Student: What surface does the binder cover? The target is a hydrogenase maturation protease from Alphaproteobacteria: MVLPPVADLMPLDVVVIGCGNPNRSDDGVGPHLIAQMRENGVPEHTRIFDGGTDGMSVMYSARGATHLIIVDARVPEGSPGTIYEVPGEVLEAPPNNSLNLHDFRWDHALYAGRRIYGDAFPKTTSVLLIEAATLELGLGLSDEVSRAARTVECRIRDLIDTWSEA

The starting nanobody is: QVQLQESGGGSVQPGGSLTLSCAASGYTDGIRVMGWFRQAPGKENEGVAAISINTGSTTYADSVKGRFTISRDNAKDTVYLRMNSLKPEDTAIYYCASRRLDERTGKLEDYWGQGTQVTVSS

Predicted complex (target, then binder):
């Protein structure tokens, strides 16, 4: 008897990870988003995690899922609150300095996770970056970043809804 | 080292119902997905239904949507396939399957039961 791979019939399993340091002002936007989503209700098909600053632990938590969404801050560049959505395909290549990938602190961990975990790593990865207004020591988000976190949550829910219908 | 035990197979008339059960035992930590595959005489295996142990998300083959329901009881490490409105085309050996993540190696491992026969005929 030839058994088909179980992968041919995988139910949706989305992992959303909010990364960053809440003691560095807008660098806390990832953890803030996770808390915000928990308060607003975790979507169906979804697990959410405060990833902190430990990139390999983040990639370890993503194993077995079908889809990975990472949310993090991006360094200030004059347009605080701007949302950058990076396709996972861009992140599959070895990290380099093109496309502002050096502003995404997890690029090496994501690349390593894919290579180490192979088929156990999610096939679909999305990275959503929110440009910080400030990364100084301090608690709390700027108004621009706080608004962007709400917009990013809506985007995440839209993505999950889209994948649920496919 | 996961063992899967199917039960609930048998013969029914067209339009009838059956519920299959699959109990997992052994080293069940790390099971992420459980599901059902079937093989009809002279045909290749096809996926029927699967459920995520972590999220409860389900997926179904188009041929069974609306007629079959997969569910889980995580406390018993058991999944069920409730099959309604059975047709002769549903006649097959039904195999329980699981996909486990081995935390030590990071690899996915697939495990299969021995199968249970479902026959739909007059």
């Amino acid at each position: 008897m030839v058994l088909p791979p179980v992968a041919d019939l995988m139910p949706l399993d989305v992992v959303v990870i909010g990364c960053g340091n809440p003691n560095r002002s807008d660098d806390g936007v990832g953890p803030h988003l996770i808390a915000q989503m928990r308060e607003n209700g975790v979507p169906e098909h979804t697990r959410i995690f405060d990833g902190g600053t430990d990139g390999m632990s983040v990639m370890y938590s993503a194993r077995g899922a079908t889809h990975l969404i990472i949310v993090d801050a991006r360094v200030p560049e004059g347009s605080p609150g701007t949302i950058y959505e990076v396709p996972g395909e861009v992140l599959e290549a070895p990290p380099n300095n093109s496309l502002n990938l050096h502003d995404f602190r997890w690029d090496h961990a994501l690349y390593a996770g894919r290579r180490i975990y192979g088929d156990a790593f999610p096939k679909t990865t999305s990275v959503l970056l929110i440009e910080a207004a400030t990364l100084e020591l301090g608690l709390g988000l700027s108004d621009e970043v706080s608004r962007a976190a709400r917009t990013v949550e809506c985007r995440i829910r839209d993505l999950i809804d889209t994948w649920s219908e496919a | 080292q996961v063992q899967l035990q199917e039960s609930g197979g048998g013969s029914v008339q067209p339009g009838g119902s059956l519920t299959l059960s699959c109990a997992a035992s052994g080293y069940t930590d790390g099971i992420r997905v459980m599901g059902w595959f079937r093989q009809a005489p002279g045909k290749e295996n096809e996926g029927v239904a699967a459920i995520s142990i972590n999220t409860g998300s389900t997926t179904y083959a188009d041929s069974v949507k609306g007629r079959f329901t997969i569910s889980r009881d995580n406390a018993k490490d058991t999944v069920y396939l409730r099959m309604n409105s059975l047709k002769p085309e549903d006649t097959a050996i039904y195999y329980c399957a699981s996909r486990r993540l081995d935390e030590r190696t990071g690899k996915l491992e697939d495990y299969w039961g021995q199968g249970t026969q479902v026959t739909v005929s007059s």

Tutor: It covers the target's largely hydrophobic N-terminal stretch, Met1 to Leu12, along with a polar patch around His45, Arg47 and Arg63, and Ala120 in a later loop. All structures and binding effects here are computed, not measured. Numbering runs sequentially along each chain, with no antibody scheme. Mutations are always in the nanobody, and each trial is compared with the baseline, the best design so far.

Student: The first trial combines S57G and L101F. Ser57 in CDR2 hydrogen-bonds to the target's His45 and Leu12 backbone, while Leu101 in CDR3 rests against its Arg63. What is the predicted effect on binding?

Tutor: A large reduction, with no reliable bound pose. Glycine cannot make serine's side-chain hydrogen bonds, and phenylalanine may crowd Arg63. Either could be responsible.

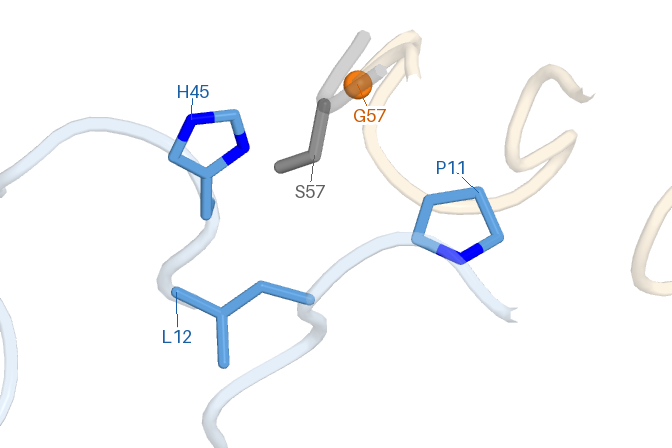
S57G beside the target's Pro11, Leu12 and His45, with the old side chain gray, the new one orange and target residues blue. Here and below, any dashes link polar atoms that lie close in one sampled model; the text goes by what most predictions agree on, which may be fewer bonds.

Student: Can T55S with L101F out-bind the baseline in the prediction? Thr55 in CDR2 lies against the target's His45, and Leu101 against Arg63.

Tutor: No, it is predicted to fall far short, again without a trustworthy pose. The recurrence of L101F makes it a suspect, but serine also gives up a methyl group that may help packing.

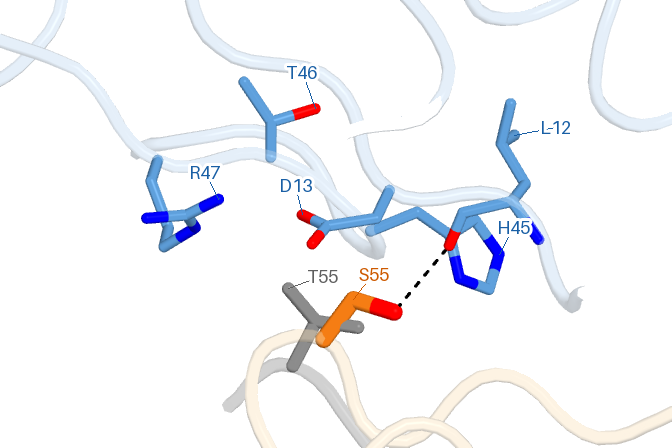
T55S near the target's Leu12, Asp13, His45, Thr46 and Arg47.

Student: Is S57G with R99K neutral? Ser57 bonds to the target's Leu12 and His45, and Arg99 in CDR3 lies along its Val6, Ala7 and Met10.

Tutor: No, it is predicted to be detrimental. Gly57 loses the hydrogen bonds and only grazes Pro11 and His45, while Lys99 keeps just Met10. New contacts from the binder's Asn54 and Thr55 apparently cannot compensate.

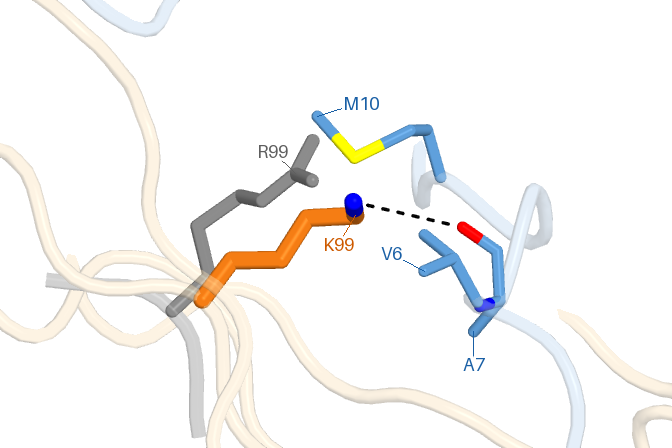
R99K with the target's Val6, Ala7 and Met10.

Student: Is A50Y with T55I predicted to bind worse? Ala50 in CDR2 sits against the target's Leu9 and Pro11, and Thr55 against His45.

Tutor: No, about equally in the prediction, so the baseline stays. Tyr50 also reaches Val6, and Ile55 adds Asp13 and Arg47. However, the binder's Phe37 and Asp110 lose Val6, so the ring may mostly trade one contact for another.

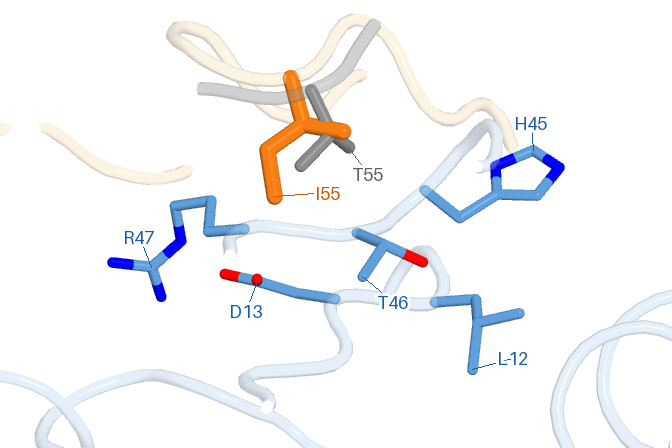
T55I among the target's Leu12, Asp13, His45, Thr46 and Arg47.

Student: Is S52N with L101E bad news? Ser52 in CDR2 touches the target's Pro11, and Leu101 its Arg63.

Tutor: Yes, predicted binding drops sharply, and no dependable pose emerges. Glutamate could in principle pair with Arg63, but leucine's nonpolar contact may matter more, or asparagine may fit poorly against Pro11.

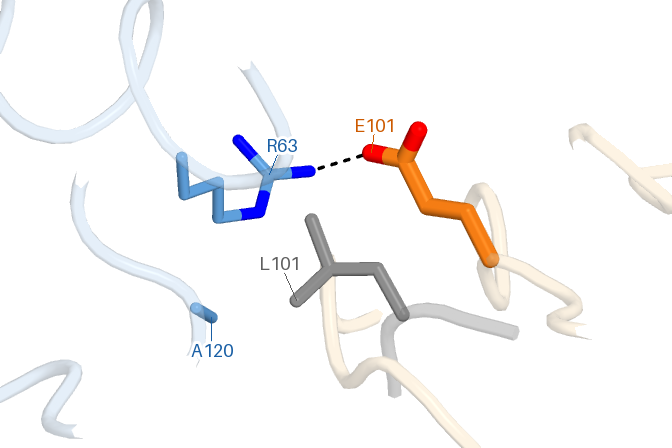
L101E with the target's Arg63 and Ala120.

Student: What does S52N with S57R do? These serines meet the target's Pro11 and its Leu12 and His45, respectively.

Tutor: It greatly reduces predicted binding and leaves the pose uncertain. Both side chains grow where CDR2 lies close to the target, so crowding is plausible, and arginine is unlikely to reproduce serine's short-reach hydrogen bonds.

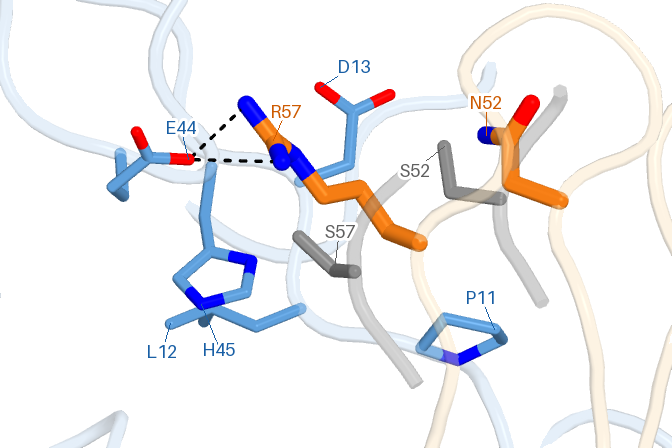
S57R and S52N by the target's Pro11, Leu12, Asp13, Glu44 and His45.

Student: Can T58I with R99I beat the baseline? Thr58 in CDR2 only brushes the target's Pro11, while Arg99 covers Val6, Ala7 and Met10.

Tutor: No, it falls short in the prediction. Ile58 still scarcely meets Pro11. Ile99 keeps Val6 and Met10 but loses Ala7, and the binder's Trp112 exchanges Pro4 for Val6. Added hydrophobicity evidently is not enough, though the cause is unclear.

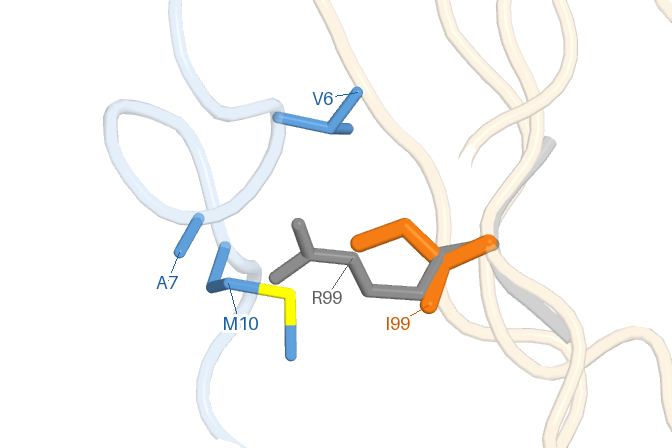
R99I beside the target's Val6, Ala7 and Met10.

Student: Is A50Y with T55S neutral? Ala50 touches the target's Leu9 and Pro11, and Thr55 its His45.

Tutor: No, it is computed to be detrimental. Tyr50 again reaches Val6, and Ser55 adds Asp13 and a hydrogen bond to the Leu12 backbone, but the binder's Asn45 loses its hold on Val2 and Pro4. Only position 55 differs from the A50Y and T55I trial, so alongside Tyr50 isoleucine does better than serine, perhaps by filling more space.

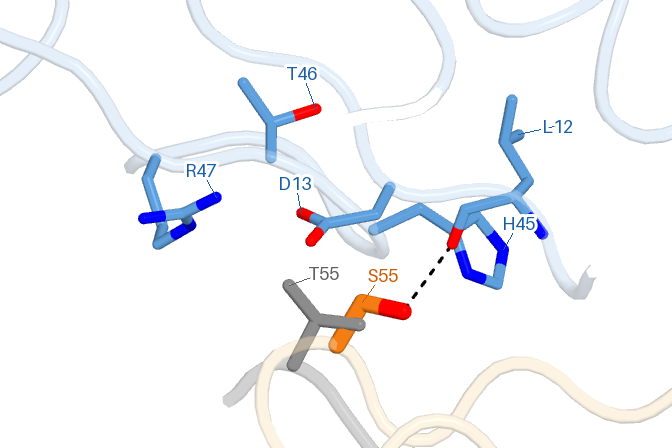
T55S with the target's Leu12, Asp13, His45, Thr46 and Arg47.

Student: Is N54R with A97I expected to bind worse? Asn54 in CDR2 skims the target's Asp13 and Arg47, and Ala97 in CDR3 hardly reaches Val6.

Tutor: Yes, much worse by prediction, with no convincing pose. Arg54 would bring positive charge toward Arg47, and isoleucine may be too bulky at the base of CDR3. The trial cannot separate these possibilities.

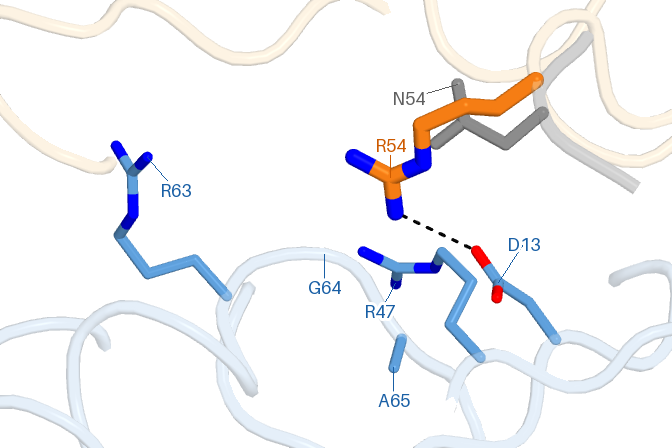
N54R near the target's Asp13, Arg47, Arg63, Gly64 and Ala65.

Student: Does E103Y with L108I spell trouble? In CDR3, Glu103 forms a salt bridge with the target's Arg63 and a hydrogen bond with Tyr60, while Leu108 touches Ala120.

Tutor: Yes, the predicted loss is large, and the complex cannot be placed reliably. Tyrosine removes the charge that complements Arg63, a plausible cost, although isoleucine's different branching could contribute.

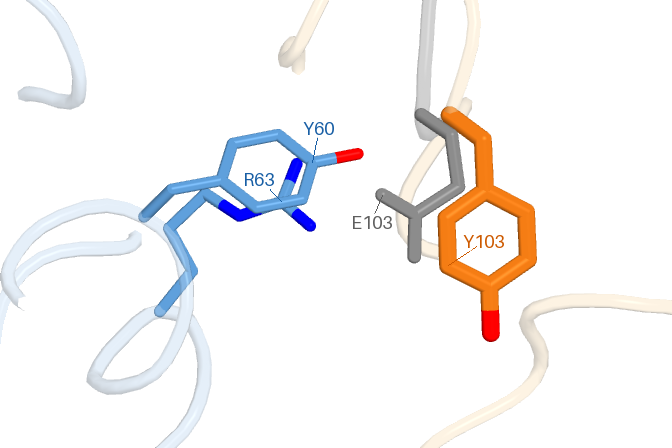
E103Y with the target's Tyr60 and Arg63.

Student: What follows from N54Q with D102T? Asn54 lightly touches the target's Asp13 and Arg47, and Asp102 in CDR3 grazes Arg63.

Tutor: Enhanced predicted binding, so both mutations enter the baseline. Gln54 now lies against Arg47, while Thr102 remains marginal to Arg63. Glutamine's extra methylene probably provides reach without adding positive charge, but D102T may share the credit.

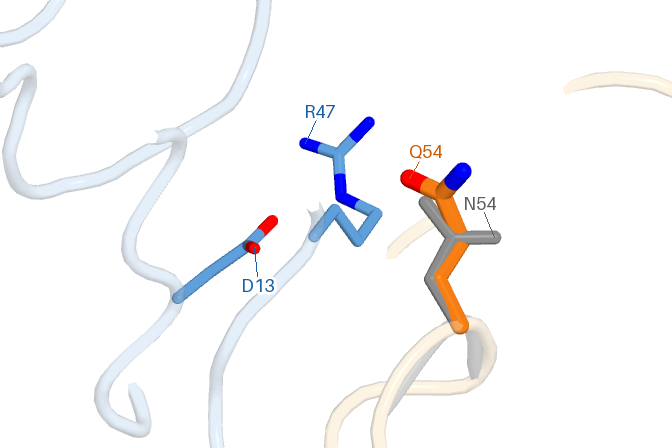
N54Q beside the target's Asp13 and Arg47.

Student: Is D29Y with R99Q predicted to out-bind this baseline? Asp29 in CDR1 has no steady target contact, and Arg99 now touches the target's Val6 and Ala7.

Tutor: No, it is predicted to bind less well. Tyr29 finds no lasting partner, and Gln99 keeps only Val6. The binder's Arg32 shifts from the Arg63 backbone to Gly64, and Glu103 loses its salt bridge. That rearrangement may be the cost, and either mutation could trigger it.

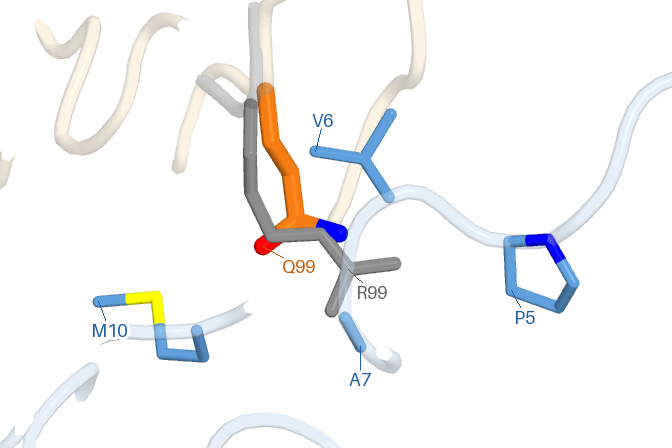
R99Q with the target's Pro5, Val6, Ala7 and Met10.

Student: Is D29Y with Q54N neutral? Asp29 stays clear of the target, and Gln54 rests on its Arg47.

Tutor: No, the prediction is unfavorable. Tyr29 again makes no steady contact, while Asn54 loses Arg47 and only brushes Asp13. The binder's Asp110 also loses a hydrogen bond to the Val6 backbone. This fits a benefit from glutamine's reach, but D29Y appears in both of these weaker variants and may itself hurt.

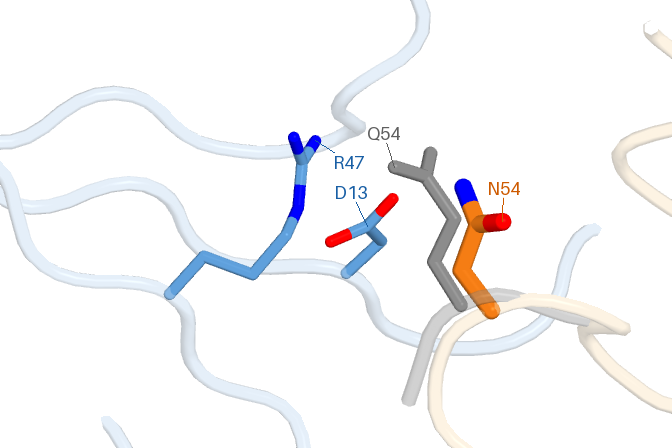
Q54N near the target's Asp13 and Arg47.

Student: Is G30N with R32N computed to bind worse? In CDR1, Gly30 has no steady target contact. Arg32 hydrogen-bonds to the target's Arg63 backbone and sits near the positive charges of Arg47 and Arg63.

Tutor: No, it is predicted to bind better, and both mutations join the baseline. Asn32 settles against Gly64, and the binder's Thr55 gains Asp13 and a hydrogen bond to the Leu12 backbone. Relief of charge repulsion is a likely reason. Asn30 has no steady partner, though it could influence the loop's shape.

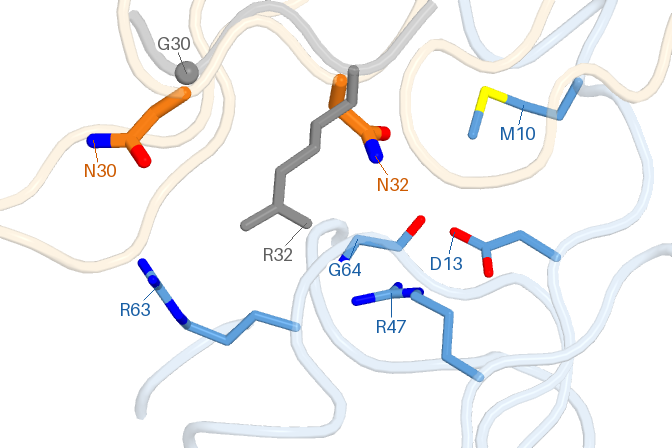
R32N and G30N with the target's Met10, Asp13, Arg47, Arg63 and Gly64.

Student: Is A50D with L108N bad news? Ala50 meets the target's Leu9 and Pro11, and Leu108 now touches Asp119 and Ala120.

Tutor: Yes, predicted binding falls steeply, with no credible pose. Aspartate would press a charge against a hydrophobic surface, where shedding water is costly. Asparagine also makes the contact at 108 polar, so both could contribute.

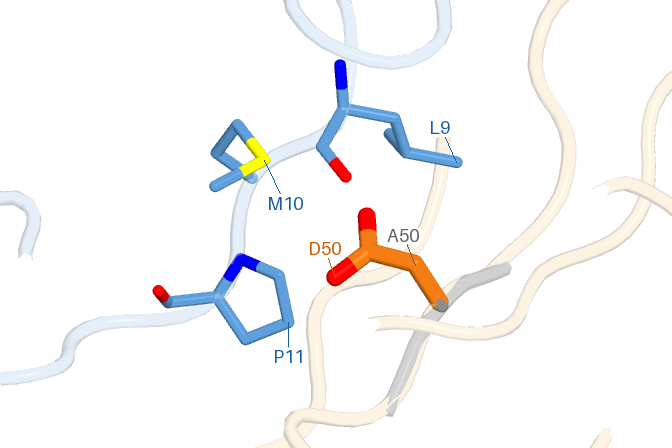
A50D, overlaid on the baseline's pose, with the target's Leu9, Met10 and Pro11.

Student: What is the effect of R99Q with L108V? Arg99 touches the target's Val6 and Ala7, and Leu108 its Asp119 and Ala120.

Tutor: Predicted binding improves, and both are carried forward. Gln99 contacts Val6 and Met10, and Val108 keeps leucine's partners. The binder's Asn32 gains a hydrogen bond to the Gly64 backbone and Phe37 reaches Leu9, while Thr55 trades its Leu12 bond for contact with Arg47. Smaller side chains may let the surfaces settle together. Yet R99Q fared worse with D29Y on an earlier baseline, so glutamine is not a proven gain alone.

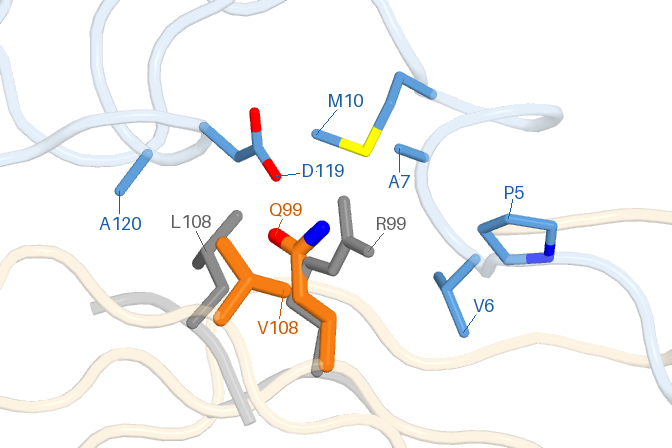
R99Q and L108V with the target's Pro5, Val6, Ala7, Met10, Asp119 and Ala120.

Student: Is I51W with T58I expected to out-bind the baseline? Ile51 and Thr58, both in CDR2, only graze the target's Pro11.

Tutor: No, it is predicted to fall far short, without a reliable pose. Such faint contacts do not explain the loss. Tryptophan might distort CDR2 from within, though T58I could also be at fault.

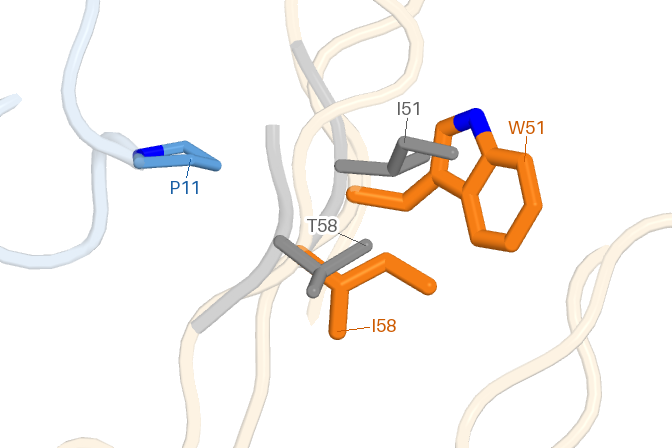
I51W and T58I near the target's Pro11.

Student: Is S98A with V108T neutral? Ser98 in CDR3 skims the target's Val6, and Val108 lies against Asp119 and Ala120.

Tutor: Yes, roughly neutral in the prediction, so neither is kept. Ala98 still only skims Val6, and Thr108 retains both partners, probably because it shares valine's shape. The binder's Thr102 loses a backbone hydrogen bond to Arg63, with no clear overall cost.

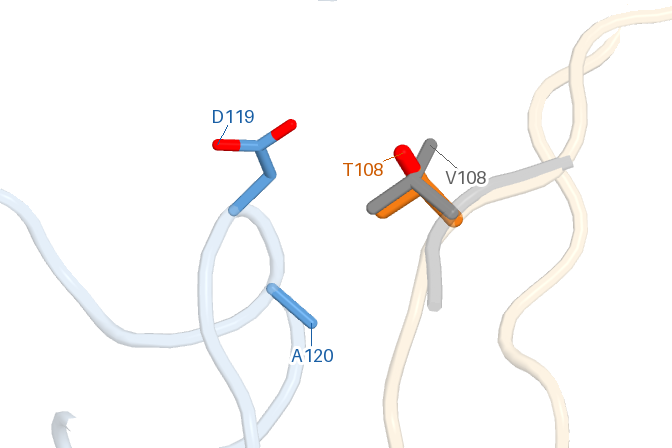
V108T beside the target's Asp119 and Ala120.

Student: Which design comes out best overall?

Tutor: The one carrying G30N, R32N, N54Q, R99Q, D102T and L108V. It is predicted to bind far better than the start, with a confidently modelled interface: QVQLQESGGGSVQPGGSLTLSCAASGYTDNINVMGWFRQAPGKENEGVAAISIQTGSTTYADSVKGRFTISRDNAKDTVYLRMNSLKPEDTAIYYCASQRLTERTGKVEDYWGQGTQVTVSS

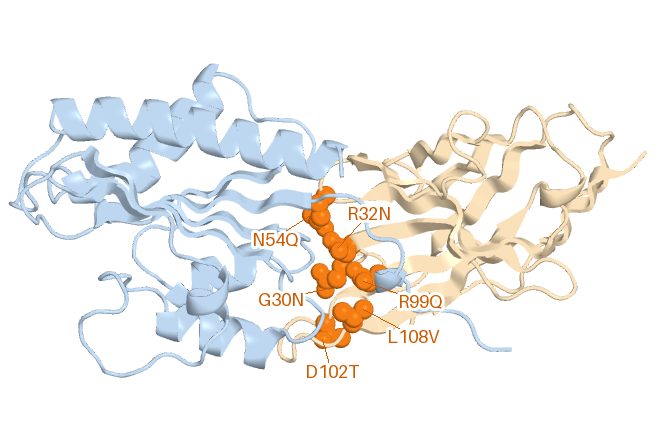
The whole final complex, with the target pale blue, the binder pale orange and side chains that differ from the start as orange spheres.

Student: What does this target want from a binder?

Tutor: The predictions favor largely nonpolar cover for its N-terminal stretch. The binder's Val33, Phe37, Ala50, Thr59, Tyr95 and Trp112 supply that, while Asn45 and Asp110 hydrogen-bond to the backbone of the target's Val2 and Val6. In CDR2 they favor small serines at 52 and 57, the latter bonding to the target's Leu12 and His45, and a branched residue at 55.

Near the target's Arg47, Arg63 and Gly64, they favor uncharged binder side chains: Asn32, Gln54, Leu101 and Thr102. Glu103 is worth keeping provisionally, although its salt bridge is absent from the final model. Gln99 works alongside Val108, and a compact valine or threonine at 108 suits the target's Asp119 and Ala120.

They argue against positive charge facing the target's arginines, a charge against its Leu9 and Pro11, and extra bulk at binder positions 51, 52, 57, 97 and 101. Because the mutations come in pairs, these preferences at single positions remain inferences.